# Side-chain swaps in a minibinder against ribonuclease P protein component

The target is the ribonuclease P protein component from a Planctomycetota bacterium.

Target sequence: MTSETTNQCLPRNVQLRSKRDYADVYANGVRVRGKYMRIVAAPTTKEVGARMGLSVGRKFESSAVSRNRVRRVLREAFRLQRHQLPALDLILIPNARGRSYRTPIIEDELLQLCADAWSKIEQG

Starting binder: EEERERRLRRKIRAFIVLMRNYERMMIRLLLRYLETGDEEALRRAMRLYRRFLRVASRYFRRHILAGDDDDEEVDPDELDEDEEELEERFRRAQ

Predicted structure:
Amino acid sequence: MTSETTNQCLPRNVQLRSKRDYADVYANGVRVRGKYMRIVAAPTTKEVGARMGLSVGRKFESSAVSRNRVRRVLREAFRLQRHQLPALDLILIPNARGRSYRTPIIEDELLQLCADAWSKIEQG
Amino acid sequence: EEERERRLRRKIRAFIVLMRNYERMMIRLLLRYLETGDEEALRRAMRLYRRFLRVASRYFRRHILAGDDDDEEVDPDELDEDEEELEERFRRAQ
């Protein structure tokens, strides 16, 4: 069993992993907001399709362990839905303090927010 | 040198992908106008074209013309700033 098939890990090439990647999304992206999170979304520069980054700050959650748990849920939801998402570079920003972040709920919201962002980009 | 050439080629390929994504959106809106007379679709295509010009100009400045600065790797698991602070940090770095 190879490592990429055993746990269905999120490939590195669908993650925003550089300062310039984040800067481009912040500079060029549209913002949309949902119940659990908001996103900043811009058309991607990569053939692979949708890519994701995270912004989980101390004001949202002071506990590092809890922040890491939310990061894992967000990443897992993206991993499961990414082939259905528009070709967007995304920054996912949780904003629902005190709520239980559950993967199926985040999957549904991610799909809706990405559709909303794409529509907003098309509105110009 | 060859490494610099390879980095430039990757940046140009990325720009082509970006261009194709915007082009696809604009063509859809323009075809909608031609097929239905939907004047709002034409206005949206024009606004989208202007957005693309801003994005393209920024891309050339940051990625093509900026030259020698190495791009900093970012580990999302280590980003603990609030969203406003994080956005400001990345804007200043441009």

All structures and effects described here come from computational prediction of the binding interface, not from measurement.

## Helical contacts and the acidic loop

The interaction made by the Met25Asp variant is predicted to lose much strength against the baseline, which is initially the starting binder. Met25, in binder helix 1, lies against target Trp118, Ile121 and Glu122. With aspartate, no reliable bound arrangement emerges, plausibly because a short, charged side chain cannot cover this largely nonpolar patch and is repelled by Glu122.

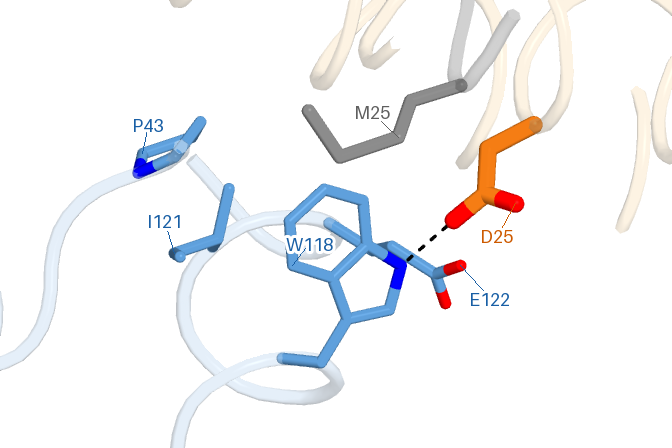
Met25Asp beside target Pro43, Trp118, Ile121 and Glu122, with the old side chain gray, the new one orange and target residues blue. Only one of the repeated predictions is pictured each time, with dashes for its possible hydrogen bonds; the text goes by what most predictions agree on, which may be fewer bonds.

The Asp80Glu variant is expected to bind about as strongly as the baseline. Asp80, in the binder's acidic loop, forms salt bridges with target Arg58, Arg67 and Arg71. Glutamate gives up Arg71 but keeps the others, along with a backbone hydrogen bond to target Arg58. This basic cluster seems to accept either acid. Aspartate stays.

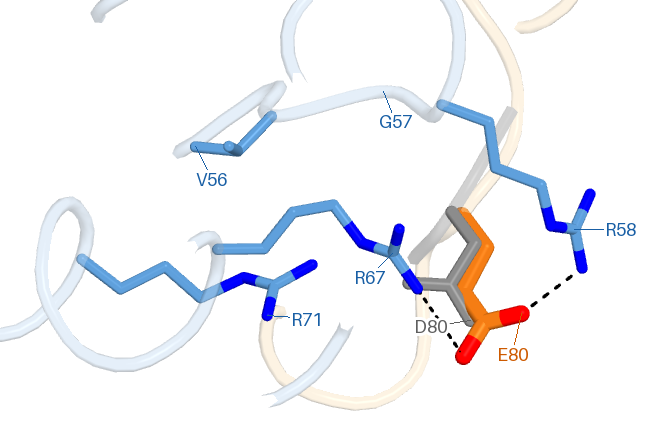
Asp80Glu with target Arg58, Arg67 and Arg71.

If the binder is given Glu84Ala, it is predicted to bind the target no differently. Neither residue makes a lasting target contact from this position in helix 3, which may explain the tolerance. The swap is not kept.

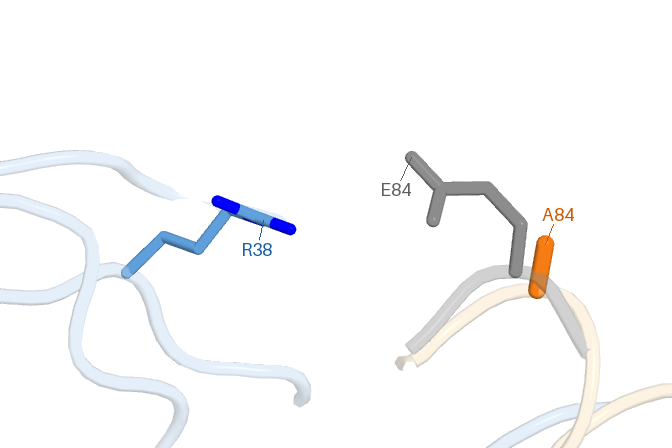
Glu84Ala with target Arg38.

The modelled interaction of the Phe90Tyr variant is weaker than the baseline's. In helix 3, both rings rest against target Lys19, Tyr22, Ala23 and Tyr26, so the contacts do not explain the loss. The added hydroxyl may be costly to bury without a hydrogen-bond partner.

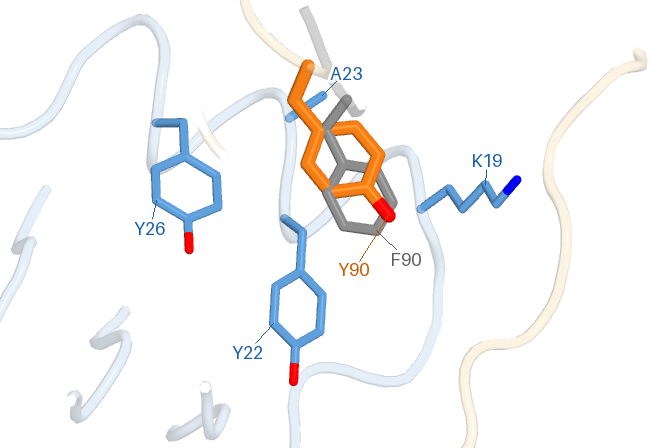
Phe90Tyr with target Lys19, Tyr22, Ala23 and Tyr26.

The Arg47Thr variant is expected to bind less strongly. From binder helix 2, Arg47 hydrogen-bonds to the backbone of target Gln123 and touches the terminal Gly124. Threonine contacts Glu122 and Gln123 but makes no such bond, suggesting that arginine's reach and donor groups suit the end of this target helix.

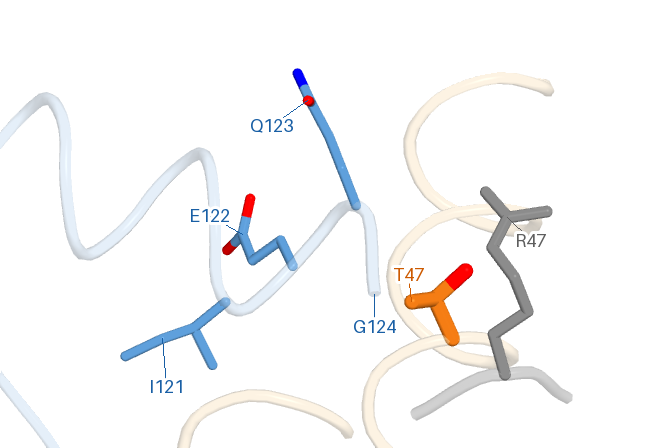
Arg47Thr with target Glu122, Gln123 and Gly124.

If the binder is given Leu79Glu, it is predicted to bind far worse. Leu79, in the loop, sits against target Tyr22 while its backbone hydrogen-bonds to target Arg71. The glutamate variant yields no dependable model of the complex. Even among so many basic target residues, this position appears to need a nonpolar anchor.

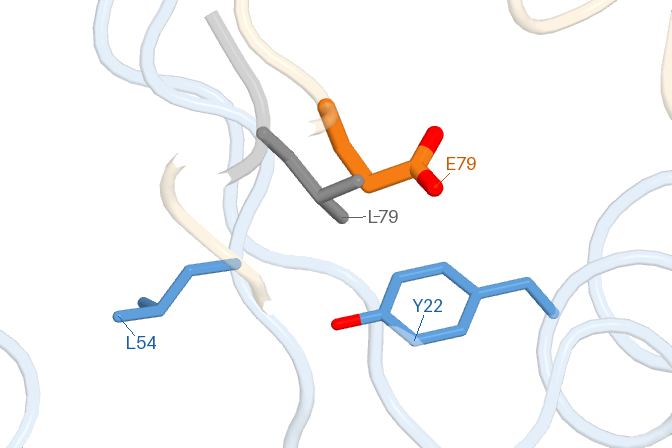
Leu79Glu with target Tyr22 and Leu54.

## Charged side chains in helix 1 and the loop

The interaction made by the Arg20Gln variant is predicted to keep roughly the baseline's strength. Binder Arg20, in helix 1, forms a salt bridge with target Glu47, whereas glutamine finds no consistent partner. The bridge seems to contribute little, as is common for ion pairs exposed to water. Arginine stays.

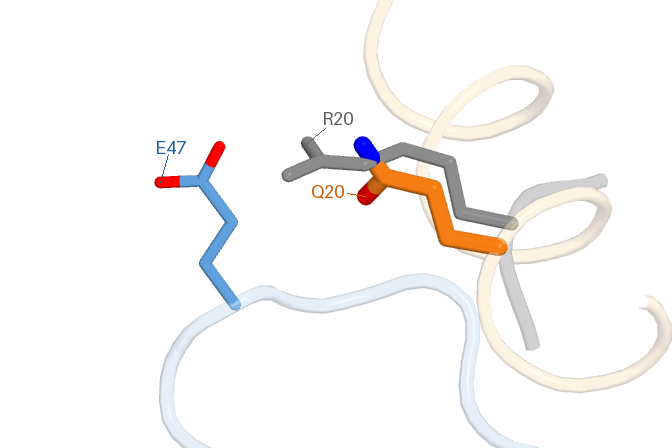
Binder Arg20Gln with target Glu47.

The Glu73Gln variant is expected to bind about as strongly. The loop's Glu73 pairs with target Arg17, while glutamine only grazes Arg17 and Ser18. This charge also appears dispensable on its own, and the baseline is unchanged.

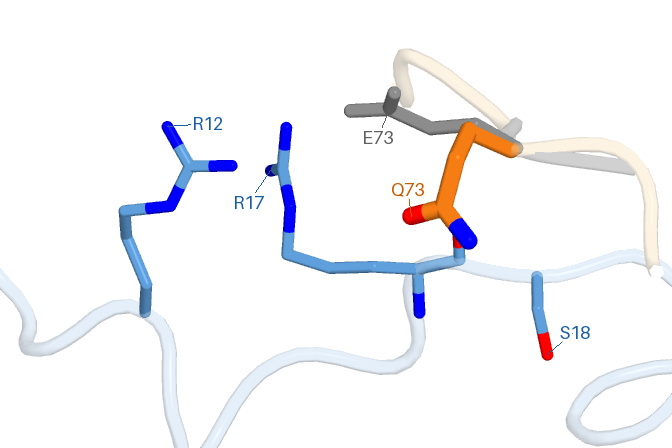
Glu73Gln with target Arg12, Arg17 and Ser18.

## The binding face of helices 1 and 2

If the binder is given Val55Ile, it is predicted to bind worse. Both side chains touch target Asn28 from helix 2, but in the variant binder Leu18 loses contact with target Pro43. The extra carbon may nudge the helices out of a close fit.

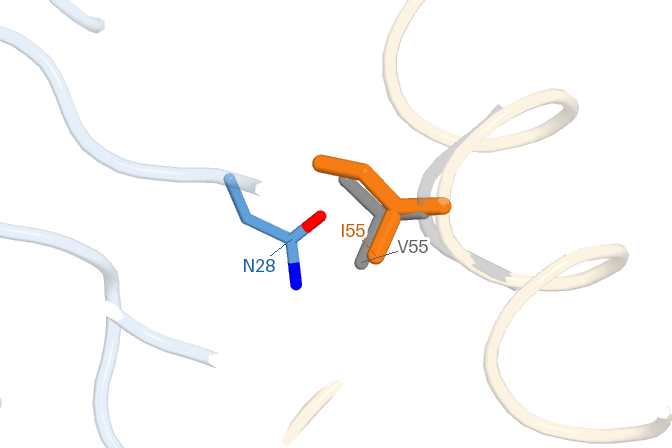
Val55Ile with target Asn28.

The modelled interaction of the Leu18Phe variant is much weaker than the baseline's. Leu18, in helix 1, fits against target Pro43 and Thr45, and with phenylalanine the binder has no convincing placement on the target. Both residues are hydrophobic, so the ring's bulk and shape are the likely problem.

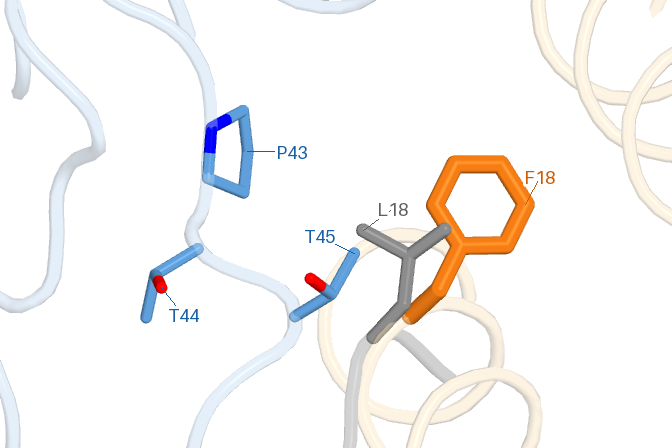
Leu18Phe with target Pro43, Thr44 and Thr45.

The Lys11Arg variant is expected to bind more strongly, and it becomes the baseline. Either residue places a positive charge from helix 1 near target Arg20, and no new contact accounts for the gain. Arginine spreads its charge more widely and can stack with other arginines, which might make the proximity less costly.

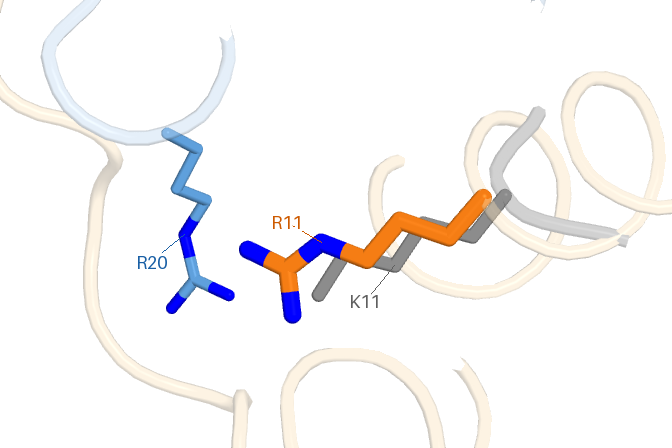
Lys11Arg with target Arg20.

If this new baseline is given Arg51His, it is predicted to bind far worse. Arg51, in helix 2, hydrogen-bonds to the backbone of target Asn28, a residue that the shorter histidine scarcely reaches. The salt bridge from binder Arg58 to target Asp24 also disappears, so the disturbance may extend along the helix.

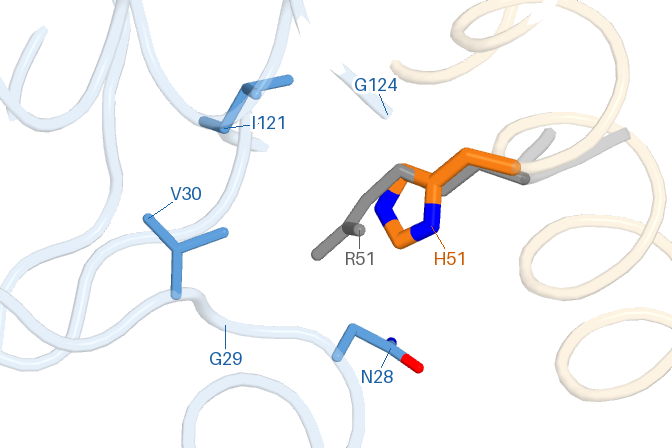
Arg51His with target Asn28, Gly29, Val30, Ile121 and Gly124.

The interaction made by the Arg47Tyr variant is predicted to lose much strength. No trustworthy complex is obtained once tyrosine replaces the arginine that bonds to the backbone of target Gln123. Since both a small polar residue and a large aromatic one fall short, the site probably favors a long, flexible, positive donor.

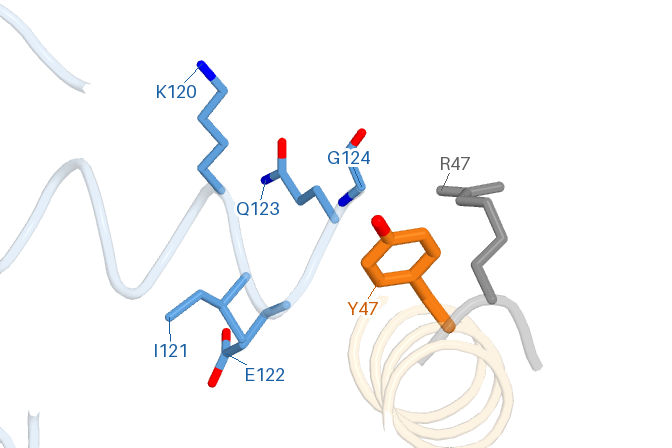
Arg47Tyr with target Ile121, Glu122, Gln123 and Gly124.

The Asn21Arg variant is expected to bind more strongly and is carried forward. Asn21, in helix 1, hydrogen-bonds to the backbone of target Thr44. Arginine preserves that bond, adds one to the backbone of Lys46 and lies against Thr44 and Ala87. Its longer reach into these target loops plausibly explains the gain, even though binder Asp80 loses its salt bridge to target Arg71.

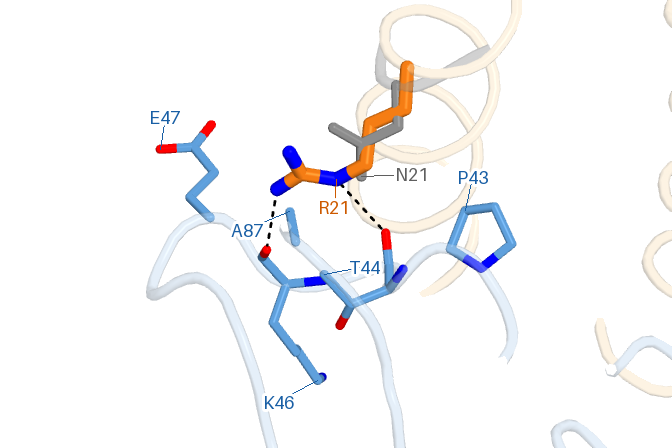
Asn21Arg with target Thr44, Lys46 and Ala87.

## Helix 3 and the surface around target residues 19–28

If the binder is also given Glu83Pro, it is predicted to bind better, and this variant becomes the baseline. Glu83, at the start of helix 3, pairs with target Arg38 and touches Ile93. Proline keeps only the Ile93 contact, but nearby binder Asp80 regains its bridge to target Arg71 and settles against Arg67. Proline suits the first turn of a helix and may steady the preceding loop.

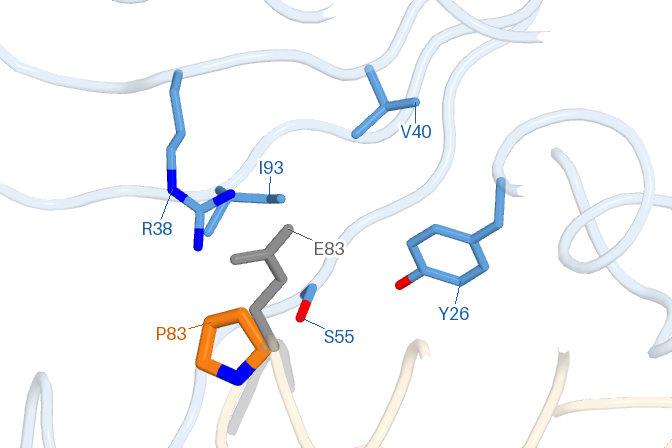
Glu83Pro with target Arg38 and Ile93.

The modelled interaction of the His63Asn variant is weaker than that of this baseline. His63, in helix 2, lies against target Arg20 and hydrogen-bonds to Asp24. Asparagine bonds to target Arg20 instead, and binder Arg58 also loses its salt bridge to Asp24. New contacts around target Arg20 apparently do not compensate for releasing Asp24.

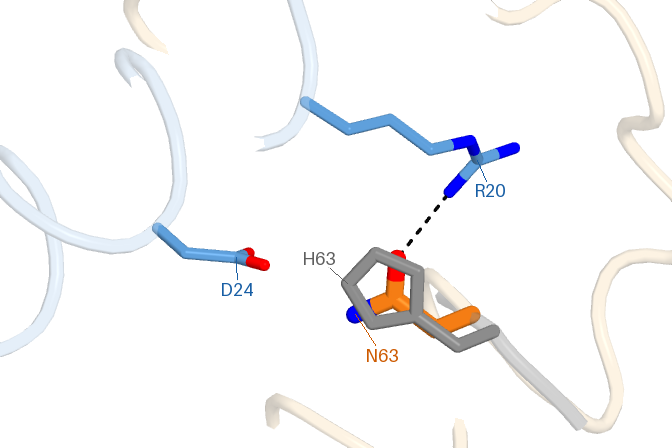
His63Asn with target Arg20 and Asp24.

The Glu72Leu variant is expected to bind less strongly. In the loop, Glu72 engages target Lys19 through a backbone hydrogen bond, side-chain packing and a salt bridge. Leucine keeps only the backbone bond, and neighboring binder Asp71 loses its hydrogen bond to target Ser18. An acid here probably helps hold the loop in place.

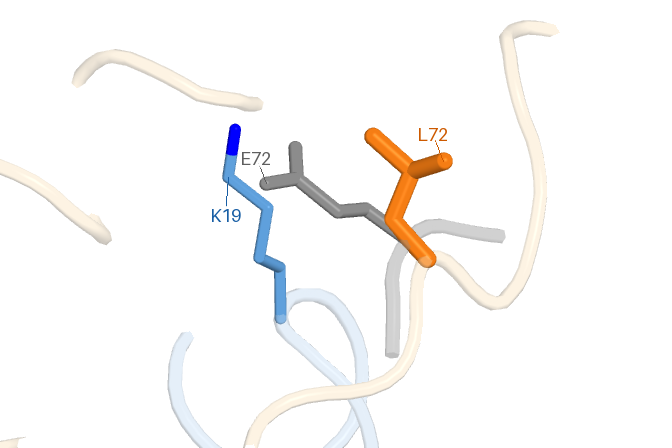
Glu72Leu with target Lys19.

If the binder is given Tyr59Gln, it is predicted to bind far worse. Tyr59, in helix 2, only brushes target Thr45, whereas glutamine gains a hydrogen bond to target Asp24. However, binder Arg58 loses its bridge to Asp24, and binder Asp71 loses its hydrogen bonds to target Ser18 and Arg20. The ring may support the surrounding structure more than its slight target contact suggests.

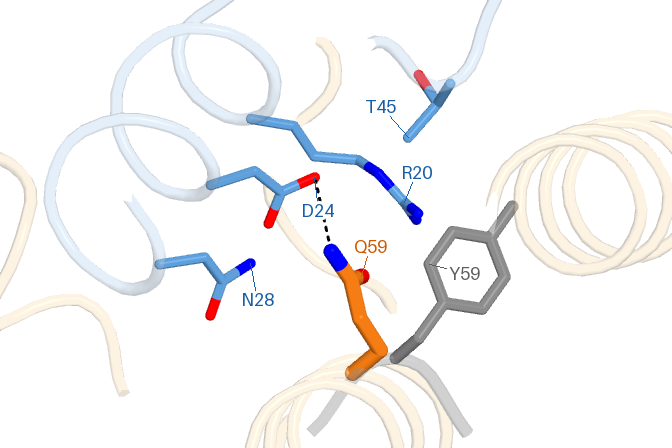
Tyr59Gln with target Arg20, Asp24, Asn28 and Thr45.

The interaction made by the Arg91Gln variant is predicted to keep about the baseline's strength. Glutamine, in helix 3, rests against target Tyr26, which arginine hardly reaches. The closer contact brings no evident benefit, and the swap is not kept.

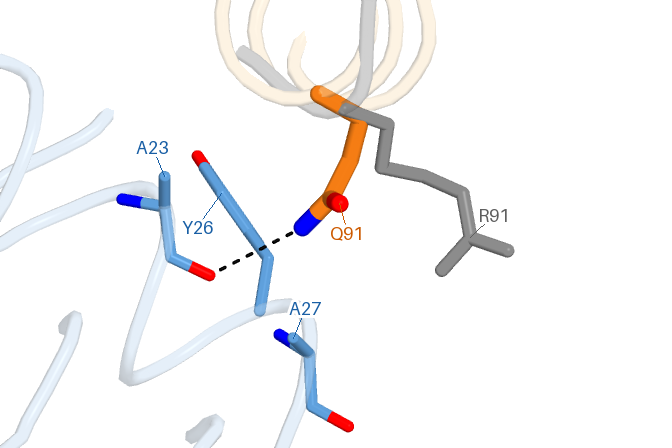
Arg91Gln with target Ala23, Tyr26 and Ala27.

## The interface as a whole

The best design combines Lys11Arg, Asn21Arg and Glu83Pro. It is predicted to bind far better than the starting binder, and its interface is modelled with confidence.

Final binder: EEERERRLRRRIRAFIVLMRRYERMMIRLLLRYLETGDEEALRRAMRLYRRFLRVASRYFRRHILAGDDDDEEVDPDELDEDPEELEERFRRAQ

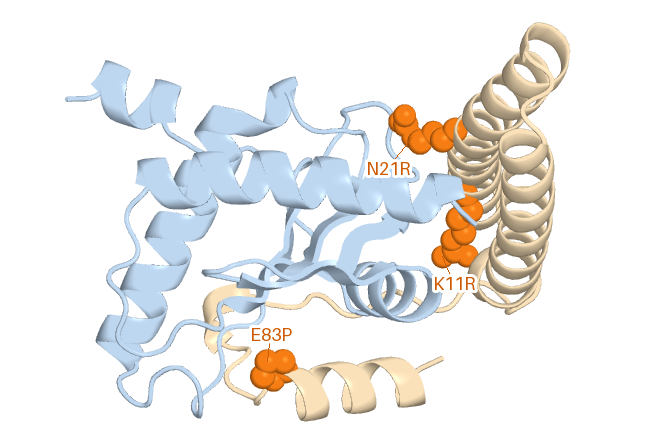
The final complex, with the target pale blue, the binder pale orange and the side chains that differ from the start as orange spheres.

The predictions favor closely fitted nonpolar anchors on the binder: Met25 against target Trp118 and Ile121, Leu18 against target Pro43 and Thr45, Leu79 against target Tyr22, and Phe90 against target residues 19–26. They disfavor acids at binder positions 25 and 79, extra bulk at 18 and 55, and a ring hydroxyl at 90.

Where the target offers backbone hydrogen bonds, the models favor arginine: at binder position 21 for target Thr44 and Lys46, and at 47 for target Gln123. Arginine is also preferred to histidine at 51, although its bond to target Asn28 is not a steady feature of the final model, and to lysine at 11, for reasons the contacts leave open.

Along the target's basic surface, the predictions favor an acidic binder loop, with Glu72 at target Lys19 and either acid at position 80 among the target's arginines, followed by proline at 83. Binder positions 20, 73, 84 and 91 tolerate the swaps tried. Binder His63 and Tyr59 are best retained, since replacing either trades established contacts around target Asp24 for new ones and weakens predicted binding.